# Edits to a minibinder against a GNAT family acetyltransferase

The target was a GNAT family acetyltransferase from Synechococcales.

Target sequence: MMPYFRSQPPAPRLPEGFVLVMEDQPADAPAVNRFLQQCGAPVRSDNTIARALQASAWTVRLLRNDQLVGFVRVTSDQALNANLWDLGVVPDEPQAKRLLAVLVHAALSRLRKELPGCSISLASPPQAIEVLETFDFITDPNGIRAMGLDL

Starting binder: MIEVGEGAPVTAEEAEDLADFLLDLKPPDDDDYTMKAVFRSKSSGGSVTVTLTVRKDGSVTAKVELKR

All structures and changes in binding described here were predicted by computation, and none was observed experimentally.

## Round 1. Asp24→Glu + Ala37→Glu + Phe39→Leu

With Asp24→Glu + Ala37→Glu + Phe39→Leu, predicted affinity fell, and the starting design remained the running best. Binder Asp24 had formed a salt bridge with target Lys113, while binder Ala37 rested on target Leu20 and binder Phe39 grazed target Met22. The variant could not be placed reliably. A carboxylate against leucine was a plausible cause, but the edits were not tested separately.

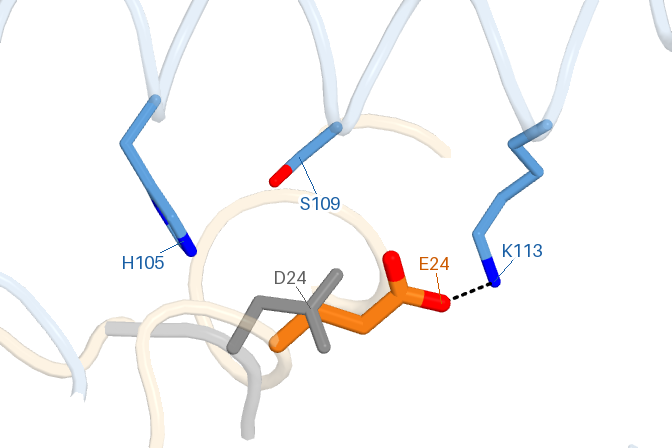
Asp24→Glu, with the old side chain in gray, the new one in orange, and target His105, Ser109 and Lys113 in blue. Here and below, any dashes link polar atoms that lie close in one sampled model; the discussion ignores those that don't recur across predictions.

## Round 2. Thr49→Leu

Thr49→Leu raised predicted affinity sharply and was carried forward. Neither residue, in the binder's third strand, made lasting contact with the target. Elsewhere, binder Ser47 gained a hydrogen bond to target Glu23, and binder Arg40 met target Gln25 but lost its backbone bond to target Met22. Target Arg13 exchanged binder Asp29 and Asp32 for Asp30. The more hydrophobic leucine may have acted indirectly, through the binder's own packing.

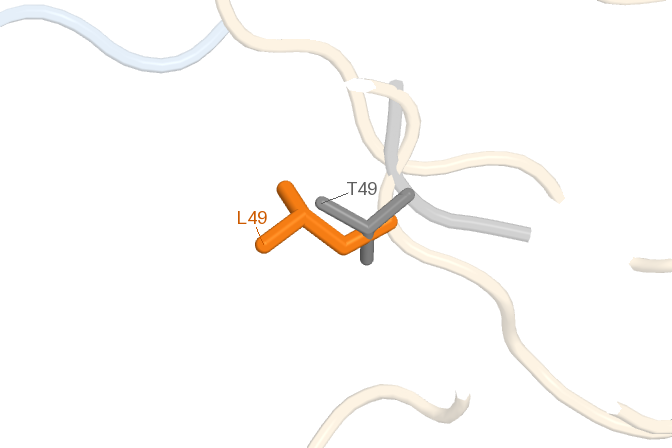
Thr49→Leu, with no target residue near enough to draw.

## Round 3. Lys36→Leu

The modelled interface deteriorated with Lys36→Leu, which was discarded. In the binder's second strand, leucine kept lysine's contact with target Val19 and its backbone hydrogen bond with target Leu20. Target Arg13 returned from binder Asp30 to Asp29 and Asp32. These contacts offered no clear explanation for the decline.

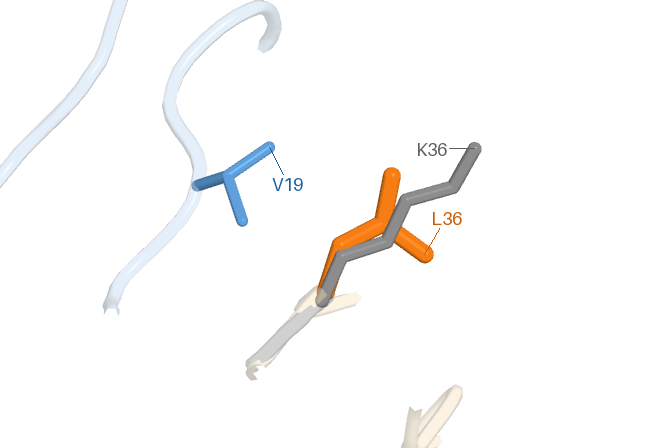
Lys36→Leu beside target Val19.

## Round 4. Ala8→Val

Ala8→Val lowered predicted affinity and was not kept. This binder loop position had no stable contact with the target before or after, and target Arg13 again switched to binder Asp29 and Asp32. The loop may have accommodated a branched side chain poorly.

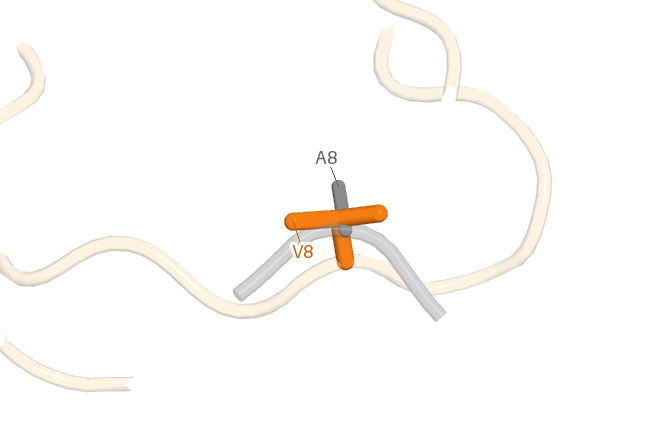
Ala8→Val, with no target residue in drawing range.

## Round 5. Leu25→Ile + Val38→Glu + Phe39→Leu

Predicted affinity fell steeply with Leu25→Ile + Val38→Glu + Phe39→Leu, leaving the running best unchanged. Binder Leu25 had touched target Ala106, and binder Phe39 target Met22. Binder Val38 had lain against target Val21 while pairing its backbone with target Leu20 and Met22. No dependable binding mode emerged. A charge in this nonpolar stretch of paired strands may have been disruptive, although the other edits could have contributed.

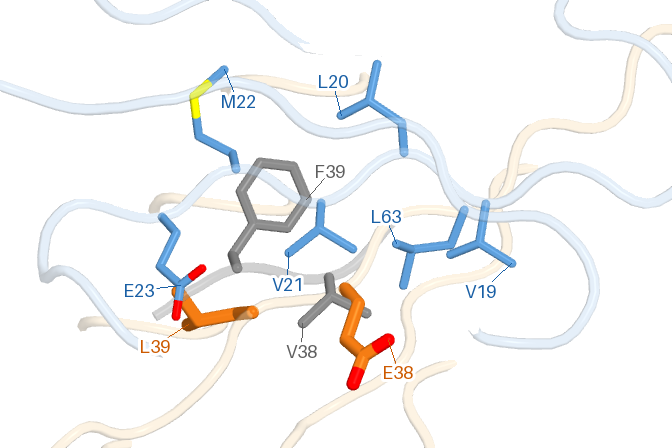
Val38→Glu + Phe39→Leu with target Val19, Leu20, Val21, Met22, Glu23 and Leu63.

## Round 6. Val48→Leu

Val48→Leu left predicted affinity essentially unchanged and was not adopted in this round. Neither side chain, in the binder's third strand, engaged the target steadily. Target Arg13 shifted as in rounds 3 and 4, this time without a penalty, suggesting that the shift alone had not caused those declines.

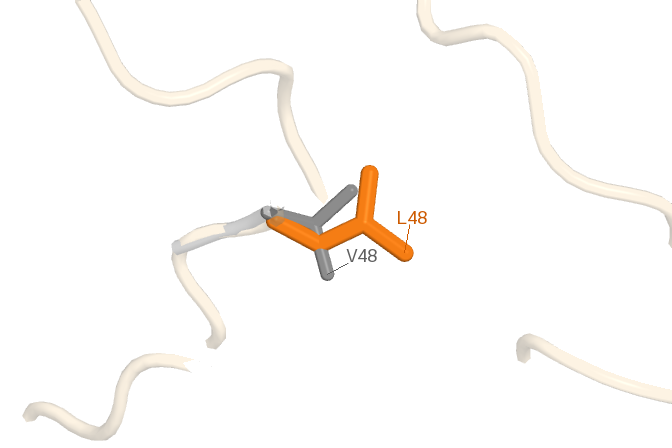
Val48→Leu, with no target residue close enough to show.

## Round 7. Asp31→Tyr

After Asp31→Tyr, the modelled interface deteriorated severely, and the edit was dropped. Binder Asp31 had no persistent target partner, yet the variant's placement became uncertain. The position lay in the acidic binder loop beside target Arg13, so the aspartate may have supported that loop's shape or charge.

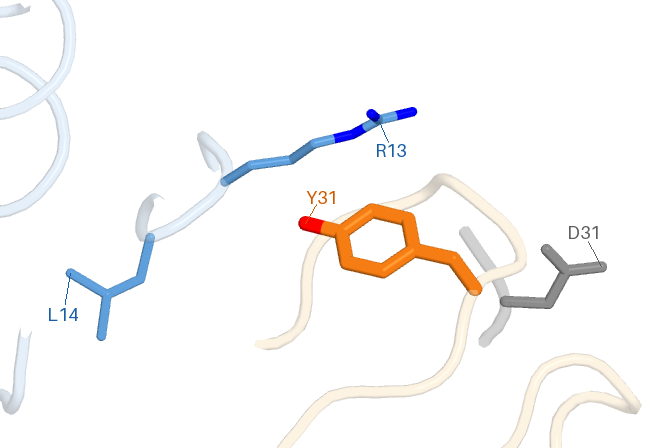
Asp31→Tyr near target Arg13 and Leu14.

## Round 8. Ile2→Val + Gly5→Ala + Val48→Leu

Predicted affinity rose with Ile2→Val + Gly5→Ala + Val48→Leu, and all three joined Leu49 in the running best. None of these binder positions, in the first strand, a loop and the third strand respectively, contacted the target consistently. Target Arg13 traded binder Asp30 for a salt bridge with Asp29 and a hydrogen bond to the backbone of Asp32. That exchange had also accompanied declines, so it did not explain the gain. Since Val48→Leu alone had been neutral, at least one of the other edits was probably needed.

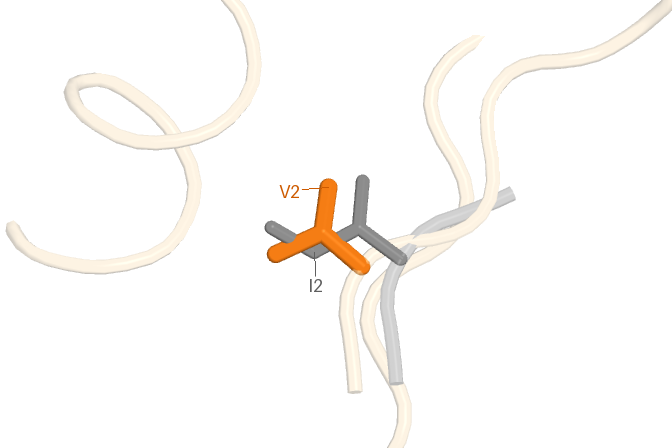
Ile2→Val, with no target residue near enough to appear.

## Round 9. Met35→Asp

Met35→Asp caused a large fall in predicted affinity and was rejected. From the binder's second strand, methionine had covered target Leu14 and Leu20, whereas aspartate yielded no trustworthy complex. A short, charged side chain presumably could neither cover these leucines nor repay the cost of shedding water.

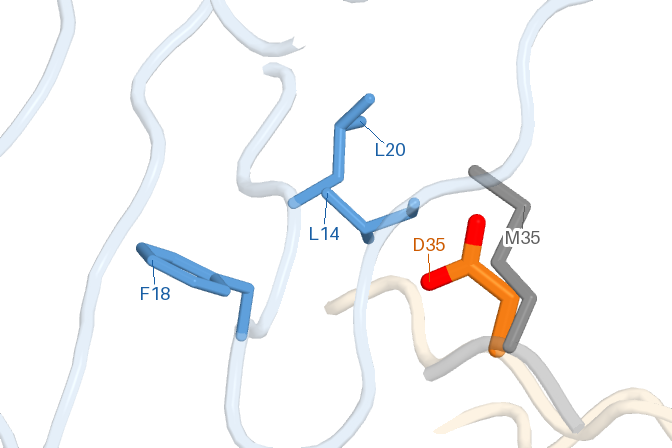
Met35→Asp laid onto the earlier design's pose, with target Leu14, Phe18 and Leu20.

## Round 10. Gly46→Ala

The modelled interface improved with Gly46→Ala, which entered the running best. This position in the binder's third strand had no regular target contact, and contacts elsewhere did not change. Alanine restricts the backbone more than glycine and may have steadied the fold.

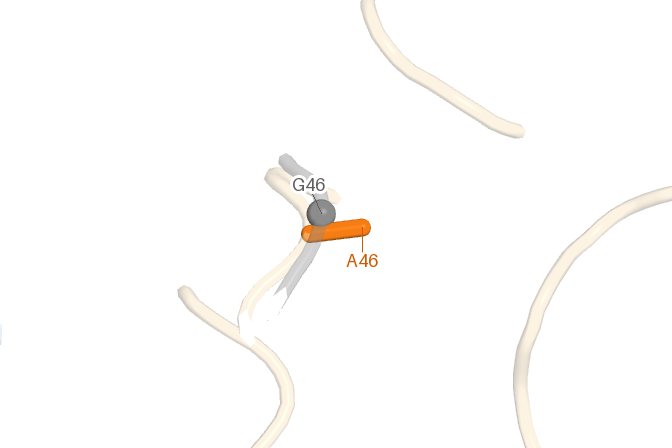
Gly46→Ala, with no target residue close enough to draw.

## Round 11. Lys36→Pro

Predicted affinity held roughly level with Lys36→Pro, and the binder kept lysine. Proline preserved the contact with target Val19 and the backbone hydrogen bond with target Leu20, presumably through its carbonyl, since it has no amide hydrogen. Its tolerance suggested that lost charge alone did not account for the leucine result in round 3.

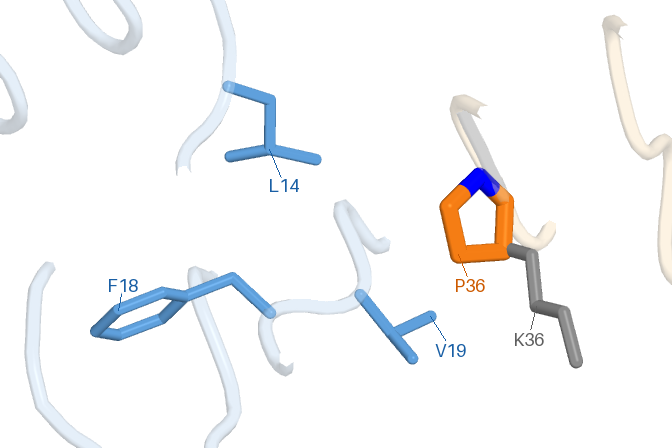
Lys36→Pro with target Leu14, Phe18 and Val19.

## Round 12. Tyr33→Asp

With Tyr33→Asp, predicted affinity fell sharply, and the running best stood. At the start of the binder's second strand, tyrosine had lain against target Arg13 and hydrogen-bonded to the backbone of target Leu14. The variant had no well-defined bound position. Although aspartate can pair with arginine, its charge apparently could not replace the ring's surface and reach.

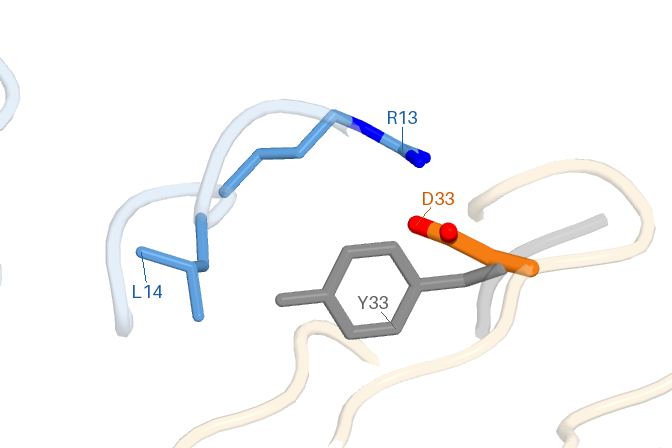
Tyr33→Asp superimposed on the earlier design's pose, with target Arg13 and Leu14.

## Round 13. Tyr33→Leu + Ala37→Ile + Phe39→Ile

Tyr33→Leu + Ala37→Ile + Phe39→Ile made the modelled interface deteriorate greatly, and none was retained. The original second-strand binder residues had together engaged target Arg13, Leu14, Leu20 and Met22, but the variant could not be positioned with confidence. Loss of the tyrosine hydroxyl, loss of the aromatic rings or crowding at target Leu20 could each have mattered.

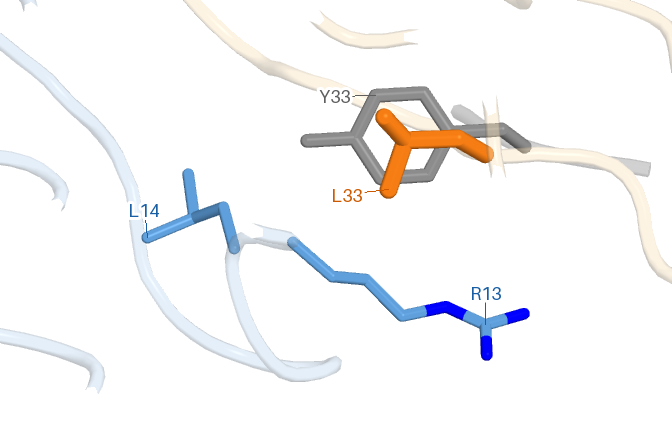
Tyr33→Leu beside target Arg13 and Leu14.

## Round 14. Ala37→Ser

A steep fall in predicted affinity followed Ala37→Ser, so alanine stayed. Both binder residues sat against target Leu20, and no contact was lost. The cost probably came from pressing a polar hydroxyl against a nonpolar side chain that offered no hydrogen bond.

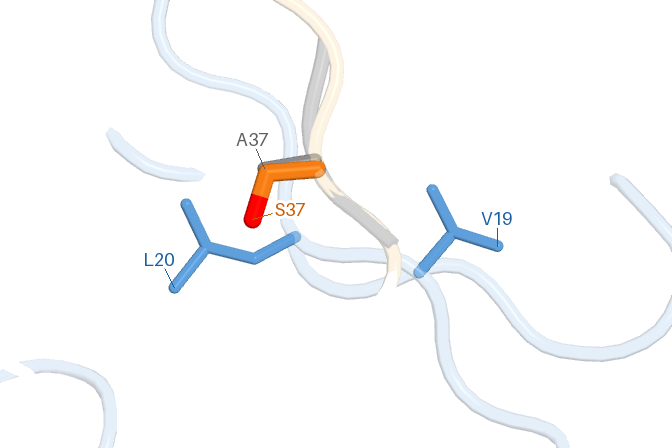
Ala37→Ser with target Val19 and Leu20.

## Round 15. Asp31→His

The modelled interface deteriorated sharply with Asp31→His, which was set aside. Histidine hydrogen-bonded to target Arg13, which aspartate had only brushed. However, binder Pro28 left target Pro10, binder Asp32 lost its backbone bond to target Arg13, and binder Tyr33 lost its bond to target Leu14. Together with round 7, this suggested that a small acidic residue maintained the loop better than a ring did.

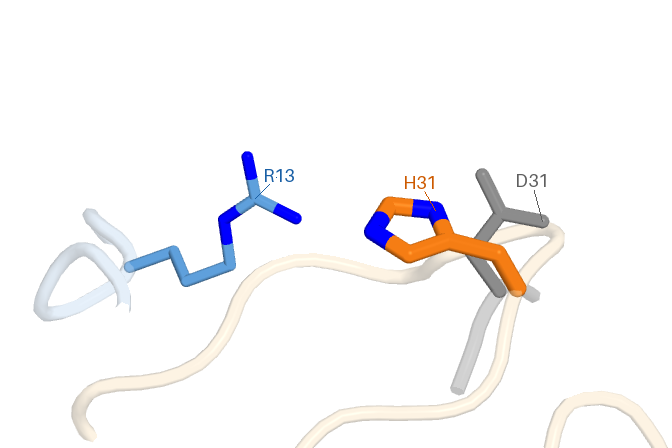
Asp31→His near target Arg13, with the old binder laid onto the new pose.

## Round 16. Lys26→Ala + Tyr33→Arg + Phe39→Leu

Predicted affinity fell with Lys26→Ala + Tyr33→Arg + Phe39→Leu, and the edits were discarded. Binder Ala26 lost lysine's faint contact with target Ala11. Binder Arg33 gave up tyrosine's hold on target Arg13 and Leu14 and merely skimmed target Glu16, while binder Leu39 still met target Met22.

The binder also shifted. Its Leu25 gained contacts with target Pro12 and Leu14, its Phe21 moved from target Arg110 and Lys113 to Ala106, and its Asp24 lost the salt bridge to target Lys113. Removal of the tyrosine was a likely contributor, given round 12, but was not isolated here.

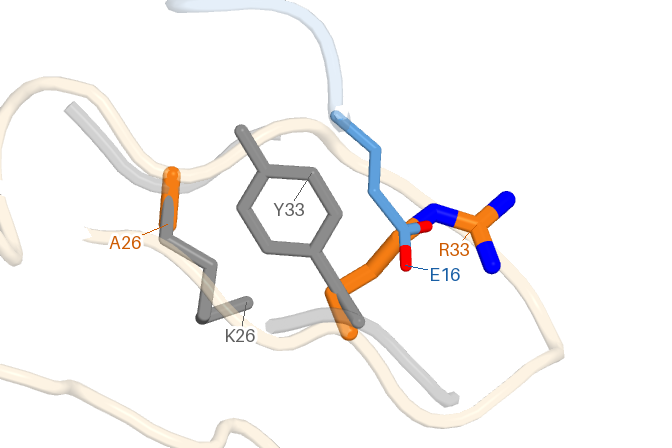
Tyr33→Arg + Lys26→Ala with target Glu16, the old binder overlaid on the new pose.

## The final design and what the predictions favored

The overall best came from round 10 and carried Ile2→Val + Gly5→Ala + Gly46→Ala + Val48→Leu + Thr49→Leu. Its predicted affinity was far above that of the start, and its interface was modelled with confidence.

Final binder: MVEVAEGAPVTAEEAEDLADFLLDLKPPDDDDYTMKAVFRSKSSGASLLVTLTVRKDGSVTAKVELKR

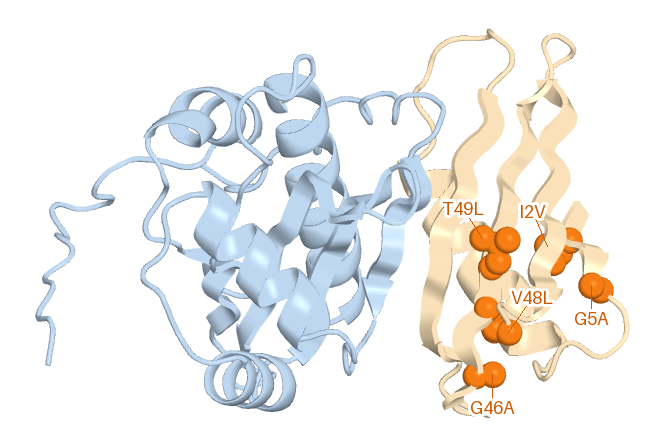
The final complex, with the target in pale blue, the binder in pale orange and side chains that differ from the start as orange spheres.

The predictions favored a binder strand pairing through the backbone of positions 36 and 38 with target Leu20 and Met22. Nonpolar binder Met35, Ala37, Val38 and Phe39 covered target Leu14 and Leu20 through Met22, flanked by aromatic, hydrogen-bonding binder Tyr33 and by binder Arg40, salt-bridged to target Glu23. An acidic binder loop containing Asp29, Asp31 and Asp32 suited target Arg13. Against the target helix, the binder presented hydrophobic Phe21 and Leu25 and acidic Asp24.

Single edits most strongly supported keeping binder Asp31, Tyr33, Met35 and Ala37. The predictions disfavored rings at binder position 31, loss of tyrosine at 33, and polar or charged side chains at 35 and 37. Every gain came from positions without lasting target contact, so the favored course was to preserve the binding face and make modest nonpolar edits in the supporting fold.